Engineer: The target is a cytochrome c domain-containing protein from Pseudomonadota, and the binder is a 68-residue minibinder.

Target sequence: MFLTQSFQLRSWGVFLGMWICALSQGHAADVKAGQVKAGMCATCHGANGLSTMPNAPHLAGQPAIYIEEQLKQYRSGKRSNEVMAVMAKPLTDKEIEDLAAWYASIPIEVGQPR

Starting binder: GARELLRELVRLADELERRARRDRKYDVLQAIAIVREVAAKMVVEDDDAVMRGFLEGLREILKKLENQ

Computed backbone of the complex, before any changes:
Amino acid sequence: MFLTQSFQLRSWGVFLGMWICALSQGHAADVKAGQVKAGMCATCHGANGLSTMPNAPHLAGQPAIYIEEQLKQYRSGKRSNEVMAVMAKPLTDKEIEDLAAWYASIPIEVGQPR
Amino acid sequence: GARELLRELVRLADELERRARRDRKYDVLQAIAIVREVAAKMVVEDDDAVMRGFLEGLREILKKLENQ
């Protein structure tokens, strides 16, 4: 009878530990997923975030928080642009975080002003 | 699937393009052209959610043109 009580107490500890671990699962940005998703952005913003269009800004090295906020504003209509509103419409919050992390991770080098 | 959604997107884009040319909405014409190009790439990825989002975005543009 003592062995069965000992197993029950250990089983409770394992279940509680598993529950705590599940609660601690983070929602960390995934730079690799962001790079893959950035394929839909590259036509205008360049594959490495260096724009190929006069009216599309460079994204390389921009702060992740700024990119995230702008994409959310385009998606909601709070920031107006016909192209970006359509591009942002399908994006989930996770995809926005991943895209922002990818572009922010691109190193930039500042040259001397001319 | 994503191919059927692309066919719906192309039909909607064609209608929007006709209306935007008639009304000289050149920013809308640019948006339609870019959405066509990106959607064609995304159908290869078989991503229904992106295609549905693009359809929703184009429908919102249509509503704006109808209310102008």

Where does the binder sit?

Analyst: Its second and third helices cover a largely nonpolar patch formed by target Met40, Val83, Val86 and Met87, with target Thr43, Glu82 and Lys89 nearby. All structures and outcomes here are computed, so they are plausible but unconfirmed by measurement.

Engineer: Each round modifies the best design so far, the incumbent. Binder Leu58, in helix 3, has no steady contact with the target. Is binding gained or reduced with Leu58Phe?

Analyst: Gained, in the prediction, so this becomes the incumbent. Phe58 rests against target Val86, probably because the ring spans a gap that leucine cannot. Target Glu82 also gains a contact with binder Val28 and loses its salt bridge to binder Lys64.

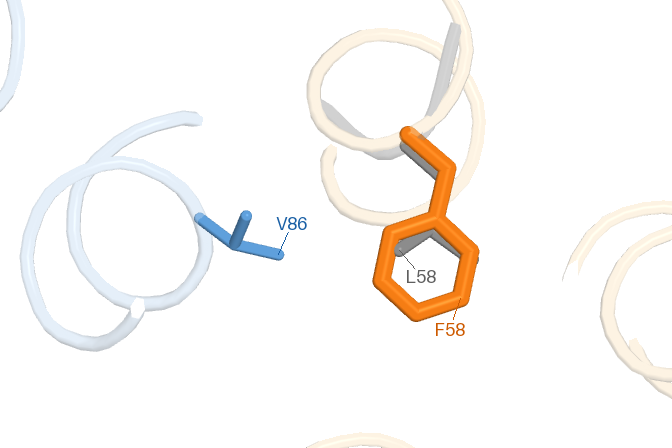
Leu58Phe beside target Val86, with the old side chain in gray, the new one in orange and the target in blue. Dashes in these pictures mark polar contacts in a single prediction; the text follows the consensus of the predictions, so the two can differ.

Engineer: Binder Ile34 lies against target Cys44 and Val83, and binder Glu56 against target Lys89. Does Ile34Met/Glu56Trp do anything to binding at all?

Analyst: Yes, it is predicted to weaken it greatly, and no reliable bound arrangement emerges. Flexible methionine may fit less snugly than branched isoleucine, or tryptophan may be too bulky beside the lysine.

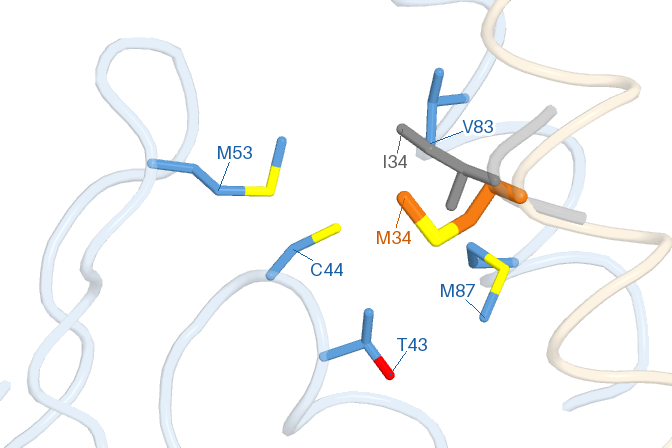
Ile34Met among target Thr43, Cys44, Met53, Val83 and Met87.

Engineer: Binder Glu37, in helix 2, only grazes target Thr43. What does Glu37Tyr do to affinity?

Analyst: It lowers the predicted affinity. The tyrosine sits more fully against target Thr43, while binder Asp27 loses its packing with target Glu82. The added contact apparently does not pay for the change in this setting.

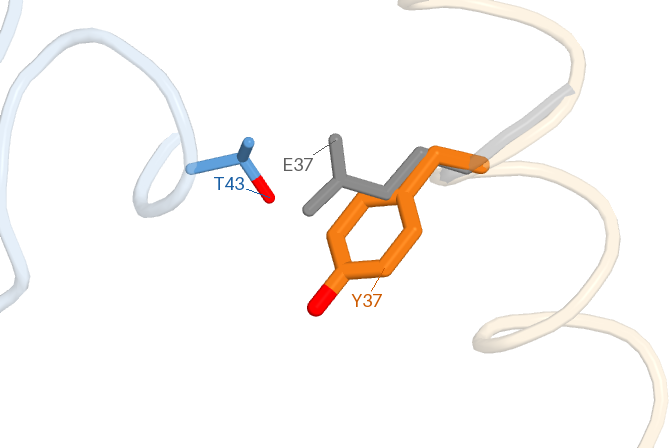
Glu37Tyr beside target Thr43.

Engineer: Binder Ala31 nestles against target Glu82 and Val83, and binder Gly57 brushes target Val86 and Lys89. Is binding gained or reduced with Ala31Val/Gly57Met?

Analyst: Sharply reduced in the model, which cannot place the binder with confidence. Both substitutions enlarge small residues facing the target, so crowding at either is plausible.

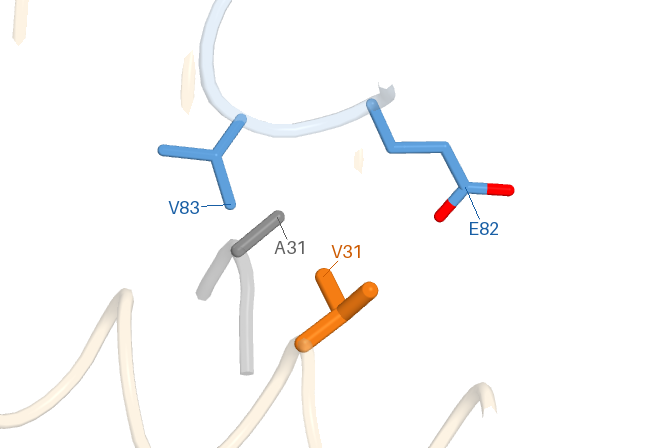
Ala31Val beside target Glu82 and Val83.

Engineer: Binder Val35 contacts target Val86 and Met87, and binder Phe58 shares that valine. Does Val35Met/Phe58Val affect binding at all?

Analyst: Yes, predicted binding is far weaker, with no dependable pose. Valine at 58 probably falls short of the target, though the longer side chain at 35 could also disturb the fit.

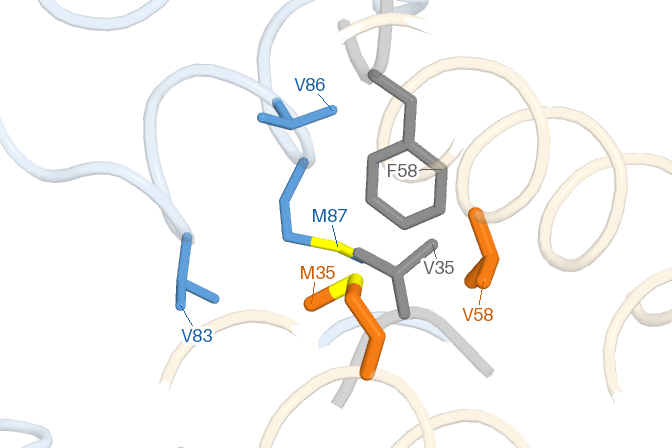
Val35Met/Phe58Val with target Val83, Val86 and Met87.

Engineer: Glu37Ala/Phe58Asp replaces the light touch on target Thr43 and the ring on target Val86. What does it do to affinity?

Analyst: It lowers the computed affinity steeply and leaves the binder's position uncertain. A carboxylate would be costly to bury against valine, which makes Asp58 the likelier cause, but the two effects are not separated.

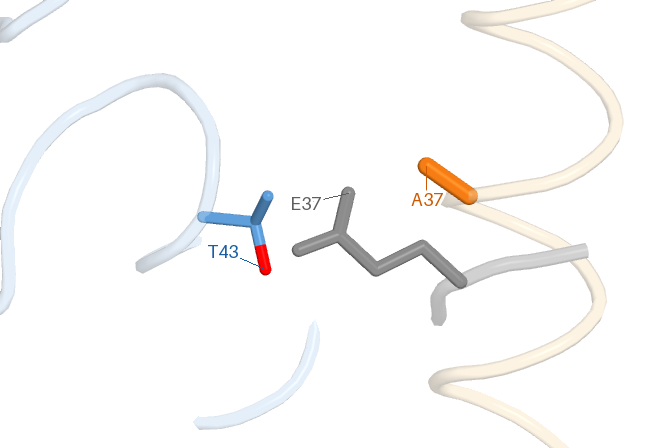
Glu37Ala near target Thr43, with the variant laid onto the earlier design's pose.

Engineer: Binder Glu15, in helix 1, makes no lasting target contact. Binder Asp27, in helix 2, sits against target Glu82, which is also negative. Is binding gained or reduced with Glu15Lys/Asp27Arg?

Analyst: Gained, by a large predicted margin, and both substitutions join Phe58 in the incumbent. Lys15 makes no steady contact, Arg27 only skims target Glu82, and binder Val28 loses its contact there. Relief of charge repulsion is a reasonable inference, though the more positive overall charge may also matter.

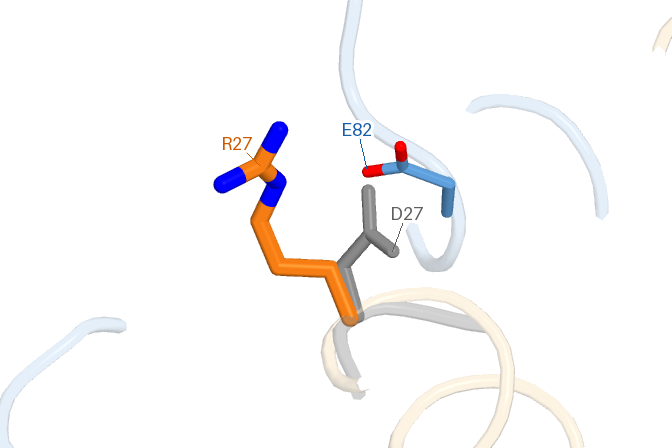
Asp27Arg beside target Glu82.

Engineer: Binder Val38 contacts target Met40 and Met87, and binder Phe58 contacts target Val86. More faintly, binder Val50 meets target Lys37, Met40 and Pro90, and binder Gly57 meets target Val86 and Lys89. Does Val38Ile/Val50Ala/Gly57Ala/Phe58Leu do anything to binding?

Analyst: Yes, it greatly weakens modelled binding, and no trustworthy complex results. Undoing the helpful Leu58Phe probably contributes, and extra bulk at 38 or 57 may add to the cost.

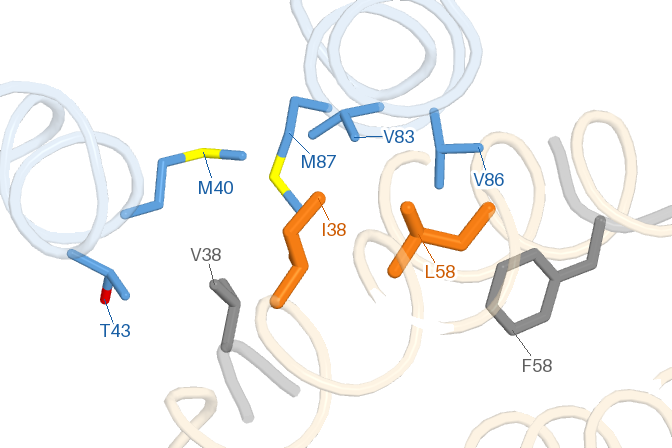
Val38Ile/Phe58Leu laid onto the earlier design's pose, with target Met40, Thr43, Val83, Val86 and Met87.

Engineer: Binder Glu37 still grazes target Thr43, and binder Glu60 forms a salt bridge with target Lys89. What does Glu37Tyr/Glu60Arg do to affinity?

Analyst: Predicted affinity falls a long way, and the pose is unresolved. Arginine would put a positive charge by that lysine, and Glu37Tyr is already unfavorable alone in an earlier round, so both may hurt.

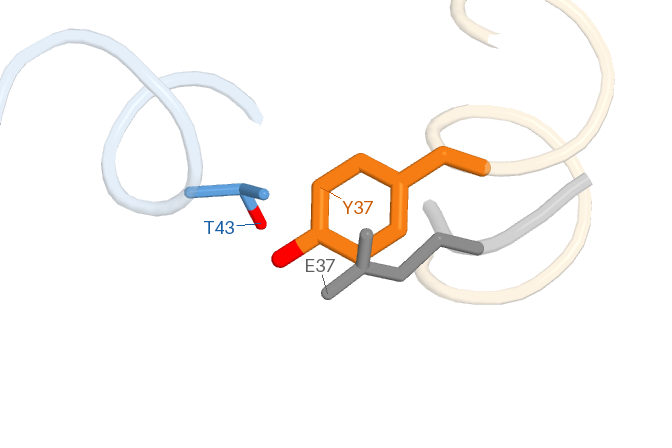
Glu37Tyr near target Thr43, with the variant laid onto the earlier design's pose.

Engineer: Binder Val38 and Met42 both lean on target Met40, with Val38 also reaching target Met87. Binder Lys41 hydrogen-bonds to target Thr43, and binder Glu60 pairs with target Lys89. Is binding gained or reduced with Val38Gly/Lys41His/Met42Tyr/Glu60Tyr?

Analyst: Heavily reduced, according to the model, with no convincing placement. Glycine removes nonpolar surface and can loosen a helix, and the polar pairings are probably lost too. No single substitution can take the blame.

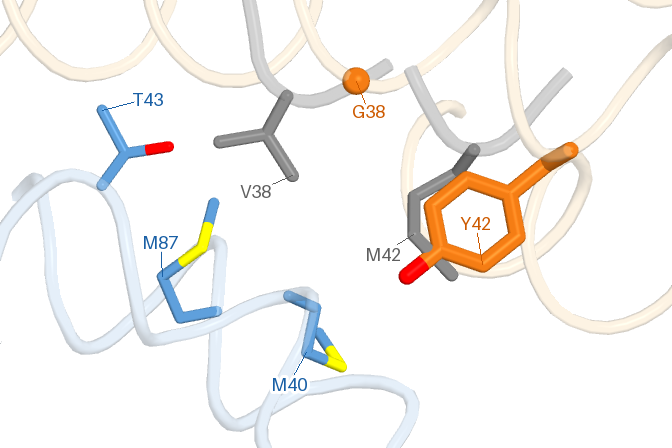
Val38Gly/Met42Tyr with target Met40, Thr43 and Met87.

Engineer: Binder Arg27 just reaches target Glu82. Does Arg27Tyr change binding at all?

Analyst: Yes, it weakens predicted binding greatly. Tyr27 makes only glancing contact with target Asn55, Glu82 and Val83. Arginine has little packing to lose, so its positive charge probably helps in this pose.

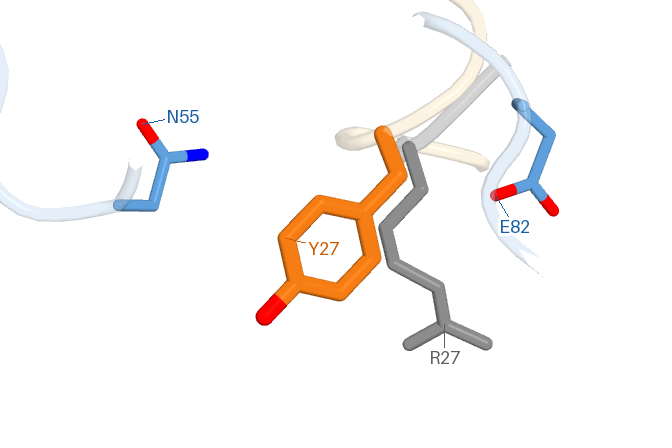
Arg27Tyr beside target Asn55 and Glu82.

Engineer: Binder Lys25 is in a loop with no steady target contact, and binder Val50 lightly touches target Lys37, Met40 and Pro90. What does Lys25Asn/Val50Lys do to affinity?

Analyst: It lowers the expected affinity severely, leaving no clear binding geometry. Lys50 might be repelled by target Lys37, although an effect on the binder's loop cannot be excluded.

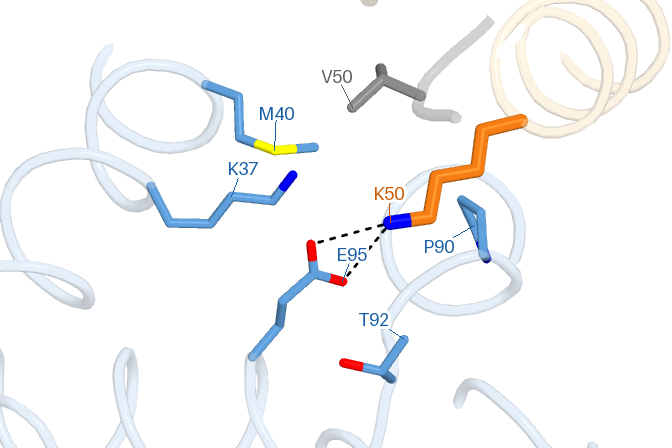
Val50Lys with target Lys37, Met40, Pro90, Thr92 and Glu95.

Engineer: Binder Arg3, in helix 1, has no regular target partner, while binder Lys41 has its hydrogen bond to target Thr43. Is binding gained or reduced with Arg3Lys/Lys41His?

Analyst: Much reduced, in the prediction. Neither new residue holds a target contact, and binder Met42 comes away from target Met40. The change at 3 is conservative, so the likelier explanation is that histidine cannot match lysine's reach.

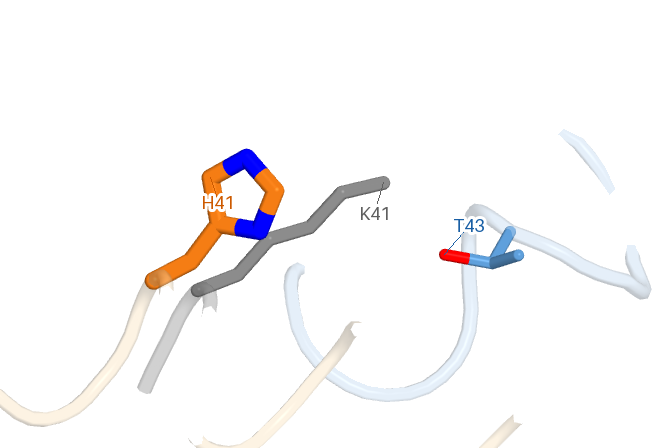
Lys41His near target Thr43.

Engineer: In helix 2, binder Ala31 contacts target Glu82 and Val83, and binder Val35 contacts target Val86. In helix 3, binder Gly53 skims target Lys89 and Pro90, while binder Phe54 covers target Met40, Val86, Met87 and Pro90. Does Ala31Arg/Val35Ile/Gly53Ile/Phe54Met do anything to binding?

Analyst: Yes, computed binding is far weaker. The binder shifts, with Arg31 forming a salt bridge to target Glu82 and Ile35 just brushing that residue. Ile53 takes over target Pro90, and Met54 keeps the ring's other partners. Despite further new contacts, binder Ile34 leaves target Cys44 and Val83, and binder Val38 leaves target Met40. The lost nonpolar packing may outweigh the gains.

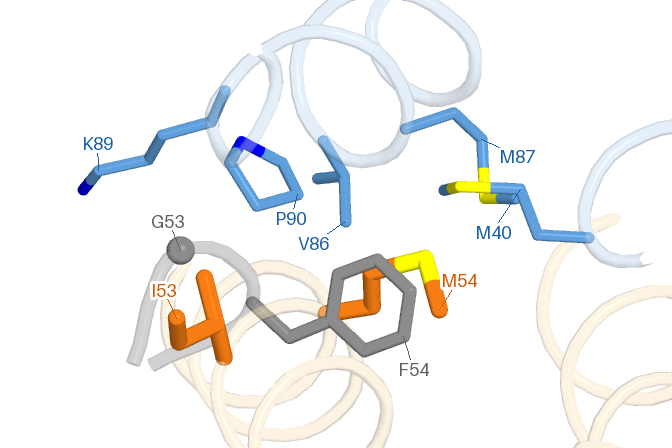
Gly53Ile/Phe54Met with target Met40, Val86, Met87, Lys89 and Pro90.

Engineer: Binder Arg27 and Glu37 lightly touch target Glu82 and Thr43, respectively. Binder Glu56 rests on target Lys89, and binder Leu65, in helix 3, has no steady contact. What does Arg27Asp/Glu37Tyr/Glu56Met/Leu65Tyr do to affinity?

Analyst: It raises the predicted affinity, and this becomes the incumbent. In a shifted pose, Tyr37 lies across target Gly39, Met40 and Thr43. Asp27 grazes target Val83, while Met56 and Tyr65 hold no steady contacts. Binder Tyr26 gains target Pro54 and Asn55, binder Gln30 replaces Ile34 against target Cys44, and binder Ala31 loses its packing.

The shift may give Tyr37 a better seat and ease the repulsion between Asp27 and target Glu82. That would reconcile this with the earlier rounds, but the gain belongs to the whole combination.

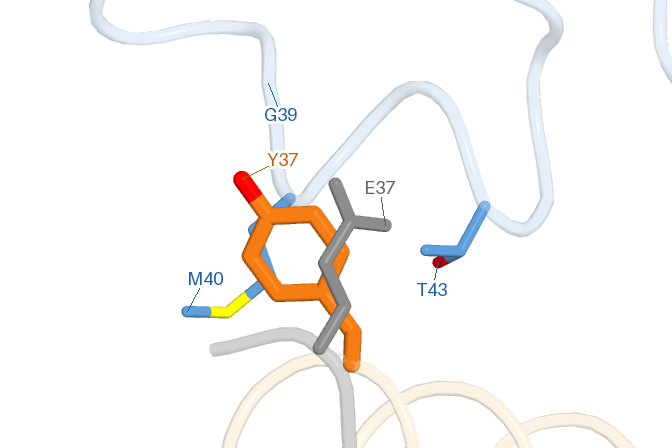
Glu37Tyr with target Gly39, Met40 and Thr43, the old binder laid onto the new pose.

Engineer: Binder Ala31 now only brushes target Val83, and binder Ile61, in helix 3, presses against target Glu82 and Val83. Is binding gained or reduced with Ala31Gly/Ile61Leu?

Analyst: Greatly reduced, the model predicts. Gly31 still brushes target Val83, but Leu61 keeps only target Glu82. The binder moves, bringing its Val28 onto target Glu82 and its Ile34 onto target Thr43 and Cys44, while its Tyr26 and Gln30 lose their recent gains. A more flexible helix or leucine's different branching could be responsible.

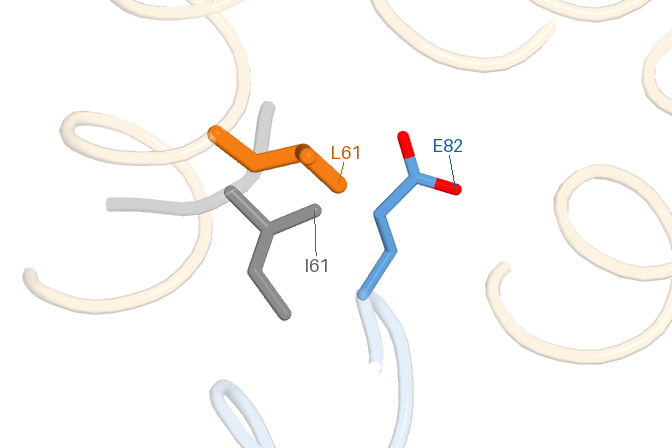
Ile61Leu beside target Glu82, the old binder laid onto the new pose.

Engineer: Which design is best overall?

Analyst: The incumbent, carrying Glu15Lys/Glu37Tyr/Glu56Met/Leu58Phe/Leu65Tyr, with position 27 back at aspartate. It is predicted to bind far better than the starting design, and its interface is confidently modelled.

Final binder: GARELLRELVRLADKLERRARRDRKYDVLQAIAIVRYVAAKMVVEDDDAVMRGFLMGFREILKKYENQ

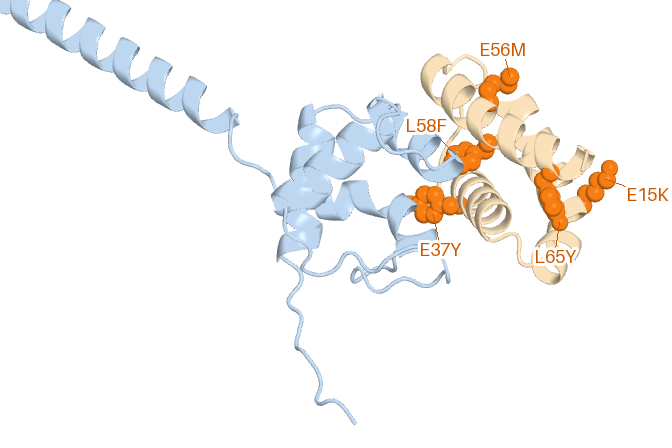
The whole final complex, with the target pale blue, the binder pale orange and side chains that differ from the start as orange spheres.

Engineer: What does this target want from a binder?

Analyst: The predictions favor aromatic and branched nonpolar side chains over its methionines and valines. Binder Phe54 and Phe58 cover target Val86 and Met87, with Phe58 supported by a single substitution. Binder Ile34 meets target Met40 and Met87, and binder Ile61 meets target Glu82 and Val83.

Around that core, the favored pose puts binder Tyr26 on target Pro54 and Asn55, binder Gln30 on target Cys44, Met53 and Val83, and binder Lys64 in a salt bridge with target Glu82. Binder positions 27 and 37 depend on context: arginine and glutamate suit the earlier pose, while aspartate and tyrosine belong to the shifted one.

The predictions argue against shrinking Phe58, enlarging the binder's small residues at 31 and 57, replacing its Lys41 with histidine, or placing like charges by target Lys37, Glu82 or Lys89. Most of those cautions come from combined substitutions, so each is an inference.